The target was the ATP synthase epsilon chain from Alphaproteobacteria: MSDTTNLEIVTPSMVLVSEPVEMVVVPGADGQIGALPRHSKVMSTLDRGIVNIYNDSKISSRVMIDGGIVEINENSVVILAERAEKLDKVNKQILEEKLLDLKAQQNDTDPNISSLAAKNSSFLSAVLENIE

The starting binder was a nanobody, numbered sequentially along its chain: EVQLVESGGGLVQPGGSLRLSCAASGYTVSDWSTGWYRQAPGKGREFVAAIYFPGVIFYADSVKGRFTISRDNSKNTVYLQMNSLRAEDTAVYYCAASRGFRIDTGYWGQGTQVTVSS

Predicted starting complex, target first:
């Protein structure tokens, strides 16, 4: 008997994931949280980390997020993230080129540009380290 | 019924400020998520800022440091304070709201025009 909960991973601009899953493990601020069907209500902030999505009793996909919030209910899990990237089918070359551009922007004399570029470059570096 | 009414748009010079209001009825703004989106002529609608029901706030990179979203629960209203306005901020600004984190699938206002020109 396969029991599932409805997972959504969203950013302010788009829905990155919307599917039934057997379990999802999220990087909560106080540690990993496993969300199964009929889980009690939980809301937690999330650290940067990997969301592990389980089907067929194994990890079927992984999503890197850069902080956010999770809401877990009996039959749903909704993750809100400012940045999110699916790890399974990314184009590594495109991300590496974007990272080089961001690293160059980190040297900009405008602290608003360099600060934002540093944050974005840190996230893309973490994504690239987890592609395999 | 859920309704959202934007106001506060207008014509302003570059570097100026405007405050947009999204007056909500049919729900309580502190229990829902509300966001601002904008659409310039001939372009797609883009995210500007959002305040989600738990209190989390996100901004688009292009407006960080210049725009501030807030809500006033006593007036059931969400605001967008826009400072240091630029020509590229010219657009129709829409507020939208939903019960969850997917604001774009919820209810939308009719929009208010913001024009930044010298």
């Amino acid at each position: 008997m396969s029991d599932t909960t409805n997972l959504e991973i969203v950013t302010p601009s788009m829905v990155l994931v919307s599917e039934p899953v057997e379990m999802v493990v999220v990087p909560g601020a106080d540690g990993q949280i496993g969300a199964l069907p009929r889980h009690s209500k939980v809301m937690s902030t999330l650290d940067r980390g990997i969301v592990n999505i389980y089907n067929d009793s194994k990890i079927s996909s992984r999503v890197m997020i850069d902080g956010g919030i999770v809401e877990i209910n009996e039959n749903s899990v909704v993750i809100l993230a400012e940045r999110a990237e699916k790890l399974d089918k990314v184009n590594k070359q495109i991300l590496e080129e974007k990272l080089l551009d961001l690293k160059a922007q980190q040297n900009d004399t405008d602290p608003n540009i360099s600060s934002l570029a540093a944050k974005n470059s840190s996230f893309l570096s973490a994504v690239l380290e987890n592609i395999e | 019924e859920v309704q959202l009414v934007e106001s506060g748009g207008g014509l302003v010079q570059p570097g100026g400020s405007l405050r947009l209001s999204c007056a909500a009825s049919g729900y309580t703004v502190s229990d829902w998520s509300t966001g601002w989106y904008r659409q310039a002529p001939g372009k797609g609608r883009e995210f500007v800022a959002a305040i989600y029901f738990p209190g989390v706030i996100f901004y688009a990179d292009s407006v960080k440091g210049r725009f501030t979203i807030s809500r006033d629960n006593s007036k059931n209203t969400v605001y967008l304070q826009m400072n240091s306005l630029r020509a590229e901020d010219t657009a129709v600004y829409y507020c939208a709201a939903s019960r969850g984190f997917r604001i774009d699938t919820g209810y939308w206002g009719q929009g208010t025009q913001v024009t930044v020109s010298s």

All structures and binding effects here were computed rather than measured, and they could be mistaken.

## Variant 1: positions 52, 58 and 102

With valine in place of Tyr52, tyrosine in place of Phe58 and threonine in place of Arg102, the binder looked like a large step backward in predicted binding. In the starting design, Tyr52 of CDR2 lay against the target's Leu80, and Phe58 covered the target's Pro12, Leu80, Ala81 and Glu82. Arg102, in CDR3, formed a salt bridge with the target's Glu8 and leaned on its Val10 and Val15. The variant could not be placed reliably, and no single substitution could be blamed. The starting sequence remained the working design.

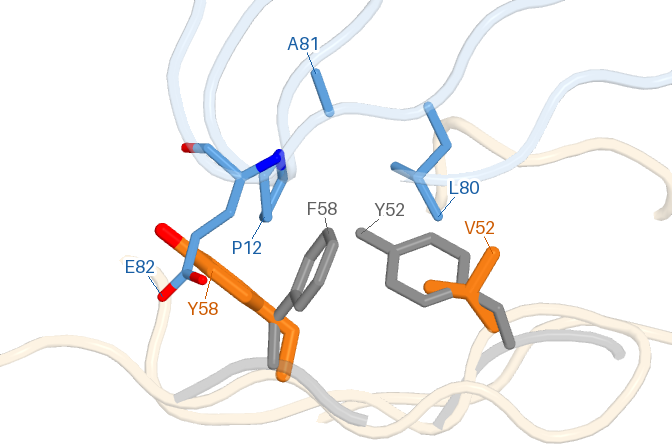
Tyrosine at 58 and valine at 52, overlaid on the earlier pose near the target's Pro12, Leu80, Ala81 and Glu82, with old side chains gray, new ones orange and target residues blue. Dashes in these pictures mark polar contacts in a single prediction; the discussion ignores those that don't recur across predictions.

## Variant 2: positions 52 and 58

Predicted affinity fell sharply with tryptophan in place of Tyr52 and asparagine in place of Phe58. No convincing complex emerged. Both original rings touched the target's Leu80, so the larger indole may have crowded that spot, or the small polar amide may have left it poorly covered.

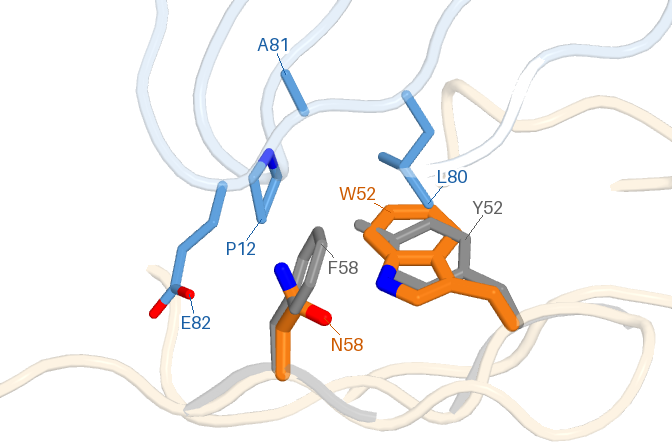
Asparagine at 58 and tryptophan at 52, superimposed on the earlier pose beside the target's Pro12, Leu80, Ala81 and Glu82.

## Variant 3: position 53

Valine in place of Phe53 yielded a binder predicted to be about equivalent to the working design. The CDR2 ring had rested on the target's Met43, whereas valine made no consistent contact. Elsewhere, the binder's Asp61 gained a hydrogen bond to the target's Asn120, and its Phe101 reached the target's Glu71. The ring seemed dispensable, but the substitution was not kept.

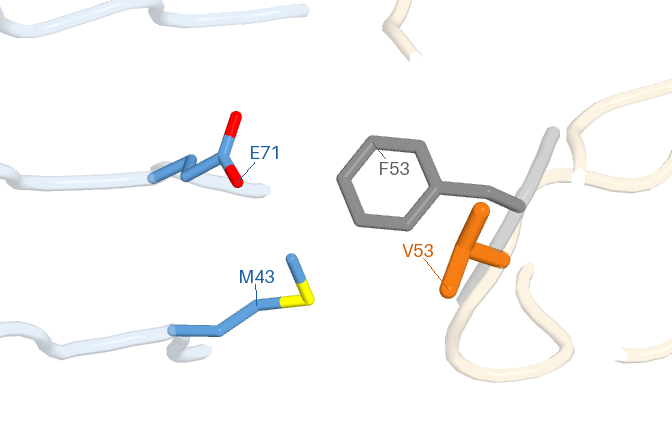
Valine in place of Phe53, with the target's Met43 and Glu71.

## Variant 4: position 102

The prediction put leucine in place of Arg102 far below the working design, with no dependable binding orientation. Leucine could in principle suit the target's Val10 and Val15, but it has no charge to offer Glu8. Since this was the only substitution, the loss suggested that greasy contact could not stand in for the arginine's salt bridge.

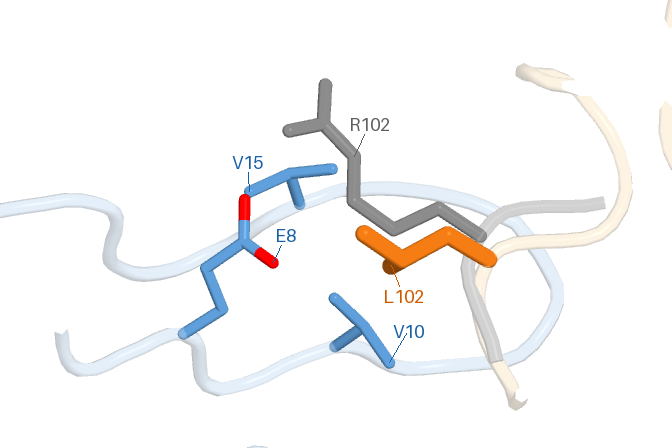
Leucine in place of Arg102, with the target's Glu8, Val10 and Val15.

## Variant 5: position 59

Relative to the working design, asparagine in place of Tyr59 left the predicted association essentially unchanged. Old and new side chains alike only grazed the target's Glu82, so this CDR2 position probably had little to lose. Tyrosine stayed.

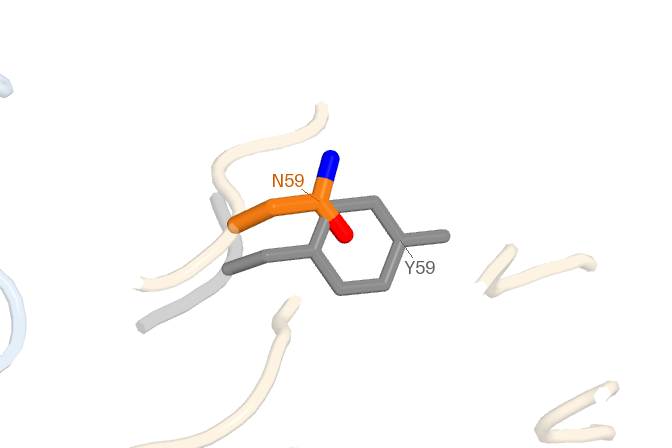
Asparagine in place of Tyr59, with no target residue near enough to be drawn.

## Variant 6: positions 54 and 102

The binder received alanine in place of Pro54 and glutamine in place of Arg102, and its modelled grip loosened greatly. Pro54, in CDR2, had sat against the target's Met43 and Ile69; the variant found no well-defined position. Glutamine can donate hydrogen bonds but is neutral and shorter than arginine. Losing the bridge to the target's Glu8 was a plausible cause, though the alanine may have contributed.

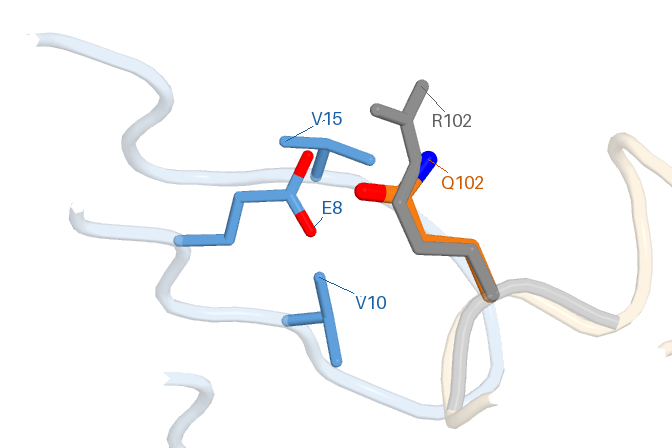
Glutamine in place of Arg102, with the target's Glu8, Val10 and Val15.

## Variant 7: position 101

Alanine in place of Phe101 looked like a major setback for predicted binding. This CDR3 ring had lain across the target's Ile69, Val78 and Leu80, a hydrophobic patch on its strands. A methyl group presumably covered too little of that surface, and the complex could no longer be modelled with confidence.

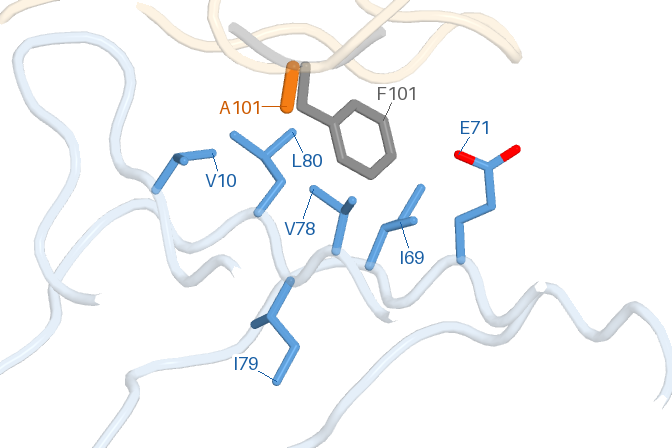
Alanine in place of Phe101, overlaid on the earlier pose among the target's Val10, Ile69, Glu71, Val78, Ile79 and Leu80.

## Variant 8: positions 53, 54 and 59

Predicted affinity rose with valine in place of Phe53, glycine in place of Pro54 and serine in place of Tyr59. This time valine kept the contact with the target's Met43. Glycine only brushed the target's Met43 and Ile69, where proline had packed, and serine stayed as marginal to Glu82 as tyrosine had been. The binder's Phe101 again picked up the target's Glu71.

These contacts did not readily explain the gain. Glycine may have let the loop settle differently, but neither it nor serine was tried alone. All three substitutions entered the working design.

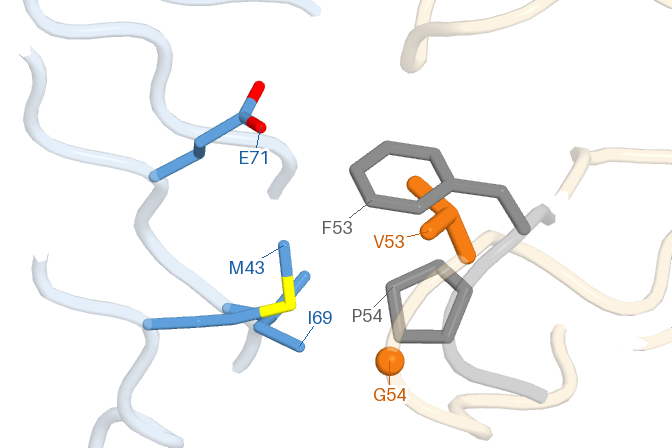
Valine at 53 and glycine at 54, with the target's Met43, Ile69 and Glu71.

## Variant 9: positions 54, 58 and 59

Phenylalanine in place of Gly54, aspartate in place of Phe58 and tyrosine in place of Ser59 yielded a binder predicted to be much looser than the working design. It had no trustworthy orientation. Aspartate was my main suspect, because it removed the ring from the target's Pro12 and Leu80 and would bring a negative charge near Glu82. The residues replaced at 54 and 59 had made only glancing contact, but the three effects could not be separated.

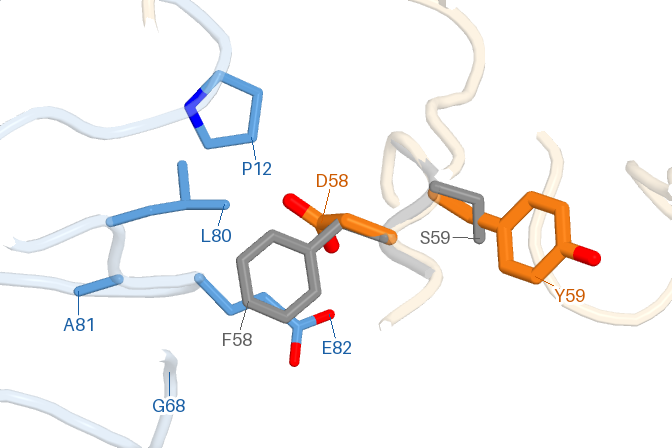
Aspartate at 58 and tyrosine at 59, laid onto the earlier pose near the target's Pro12, Gly68, Leu80, Ala81 and Glu82.

## Variant 10: positions 52 and 101

Arginine in place of Tyr52, together with tryptophan in place of Phe101, fell far below the working design in predicted binding. Tyr52 had touched the target's Leu80, and Phe101 had spanned its Ile69, Val70, Glu71, Val78 and Leu80. With no credible complex to inspect, I could only infer that a charge beside Leu80, extra bulk at 101, or both suited this largely hydrophobic surface poorly.

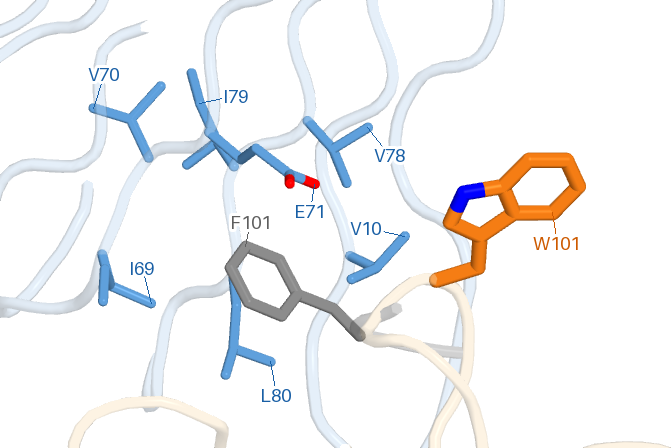
Tryptophan in place of Phe101, superimposed on the earlier pose with the target's Val10, Ile69, Val70, Glu71, Val78, Ile79 and Leu80.

## Variant 11: position 58

Relative to the working design, tyrosine in place of Phe58 strengthened the predicted association. The ring kept the same target partners, Pro12, Leu80, Ala81 and Glu82, while the binder's Phe47 gained contact with the target's Ser13 and its Tyr52 with the target's Pro12. The hydroxyl had no evident hydrogen-bond partner, so the benefit may have come from a small shift in packing.

Tyrosine was carried forward. Its presence in variant 1 suggested that the accompanying substitutions had caused that loss, although the backgrounds differed.

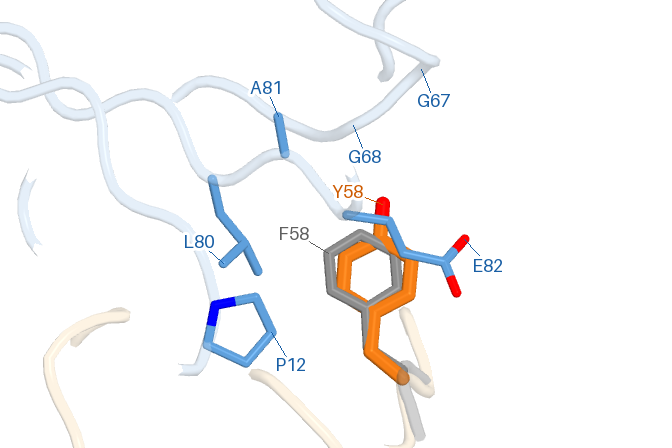
Tyrosine in place of Phe58, with the target's Pro12, Gly67, Gly68, Leu80, Ala81 and Glu82.

## Variant 12: position 102

With lysine in place of Arg102, the binder's predicted hold on the target slackened greatly. No reliable complex formed, even though the positive charge was retained. Arginine reaches farther, and its flat guanidinium can offer a carboxylate two hydrogen bonds at once. That geometry probably mattered for engaging the target's Glu8 while lying over Val10 and Val15, which would also fit the losses with leucine, glutamine and threonine.

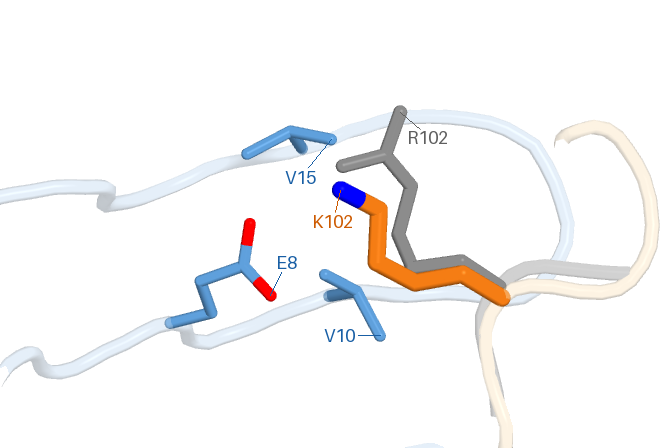
Lysine in place of Arg102, overlaid on the earlier pose beside the target's Glu8, Val10 and Val15.

## Variant 13: positions 54 and 101

Phenylalanine in place of Gly54, paired with leucine in place of Phe101, looked like an improvement in predicted binding. Where glycine had hardly met the target, the new ring lay against its Met43, Ser44, Thr45 and Ile69. Leucine retained the target's Ile69, Glu71, Val78 and Leu80 and also touched Val70, so an aromatic ring was apparently unnecessary at 101.

The binder's Tyr52 and Val53 both gained contact with the target's Ile69, while Tyr52 lost the target's Pro12 and Arg102 lost the target's Val15. Closer packing around Ile69 may have outweighed those losses, but the credit belonged to the pair. Both joined the working design.

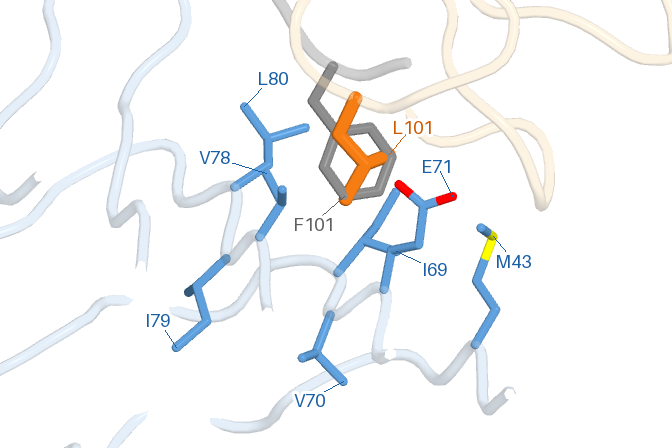
Leucine in place of Phe101, with the target's Met43, Ile69, Val70, Glu71, Val78, Ile79 and Leu80.

## Variant 14: position 54

Predicted affinity stayed about level with glutamine in place of Phe54. Glutamine gave up the ring's contacts with the target's Ser44, Thr45 and Ile69, and the binder's Val53 also left Ile69. However, it still packed against the target's Met43 and formed a hydrogen bond to that residue's backbone, which may have compensated. Phenylalanine was retained.

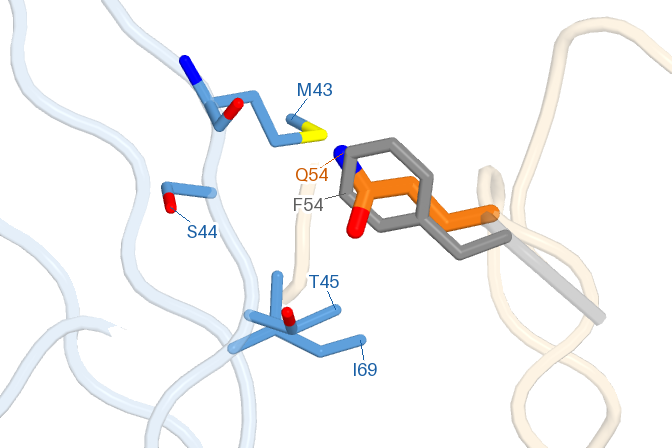
Glutamine in place of Phe54, with the target's Met43, Ser44, Thr45 and Ile69.

## Variant 15: positions 52, 54 and 101

Phenylalanine in place of Tyr52, valine in place of Phe54 and histidine in place of Leu101 yielded a far weaker predicted binder, with no settled orientation. All three original side chains had touched the target's Ile69, and those at 52 and 101 shared its Leu80. Polar histidine on this hydrophobic patch seemed the likeliest problem, but the missing hydroxyl at 52 or the smaller side chain at 54 could also have mattered.

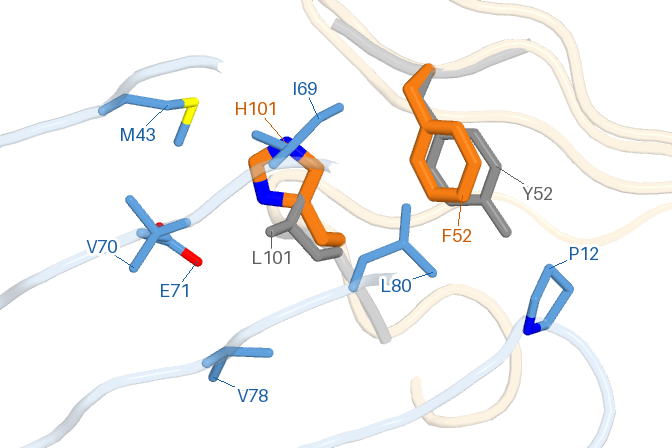
Histidine at 101 and phenylalanine at 52, laid onto the earlier pose with the target's Pro12, Met43, Ile69, Val70, Glu71, Val78 and Leu80.

## The final design and the target's preferences

Variant 13 was the best overall, with a confidently modelled interface and predicted binding far better than the start. It carried Val53, Phe54, Tyr58, Ser59 and Leu101.

Its sequence was: EVQLVESGGGLVQPGGSLRLSCAASGYTVSDWSTGWYRQAPGKGREFVAAIYVFGVIYSADSVKGRFTISRDNSKNTVYLQMNSLRAEDTAVYYCAASRGLRIDTGYWGQGTQVTVSS

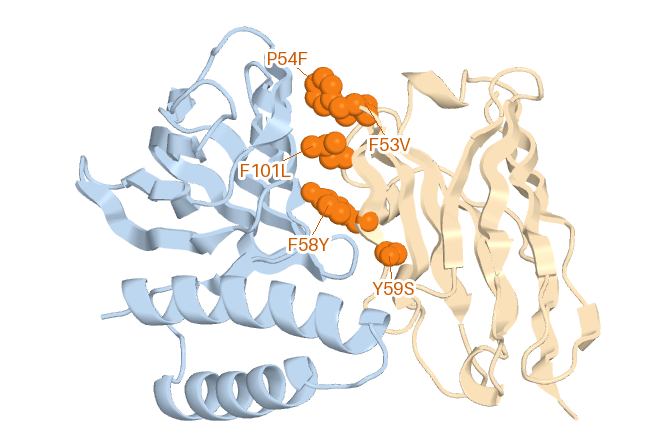
The whole final complex, with the target pale blue, the binder pale orange and the side chains that differ from the start as orange spheres.

The predictions favored hydrophobic coverage of the target's Ile69, Val78 and Leu80, alongside a salt bridge to its Glu8. That meant arginine at binder position 102, where even lysine fared badly, and a substantial nonpolar side chain at 101, either leucine or phenylalanine. At 58 they favored an aromatic ring over the target's Pro12 and Leu80, with tyrosine ahead of phenylalanine. Tyr52 looked worth keeping, though it was never changed alone.

Binder positions 53, 54 and 59 were more forgiving, and 54 accepted either broad packing or a backbone hydrogen bond at the target's Met43. The binder's Phe47, Val56, Asp61 and Lys64 also made contact, the last through a salt bridge to the target's Glu82, but none was varied.

The clearest things to avoid were replacing Arg102 and shrinking 101 to alanine. Asparagine or aspartate at 58, and tryptophan or histidine at 101, also accompanied large predicted losses, though only in combination with other substitutions.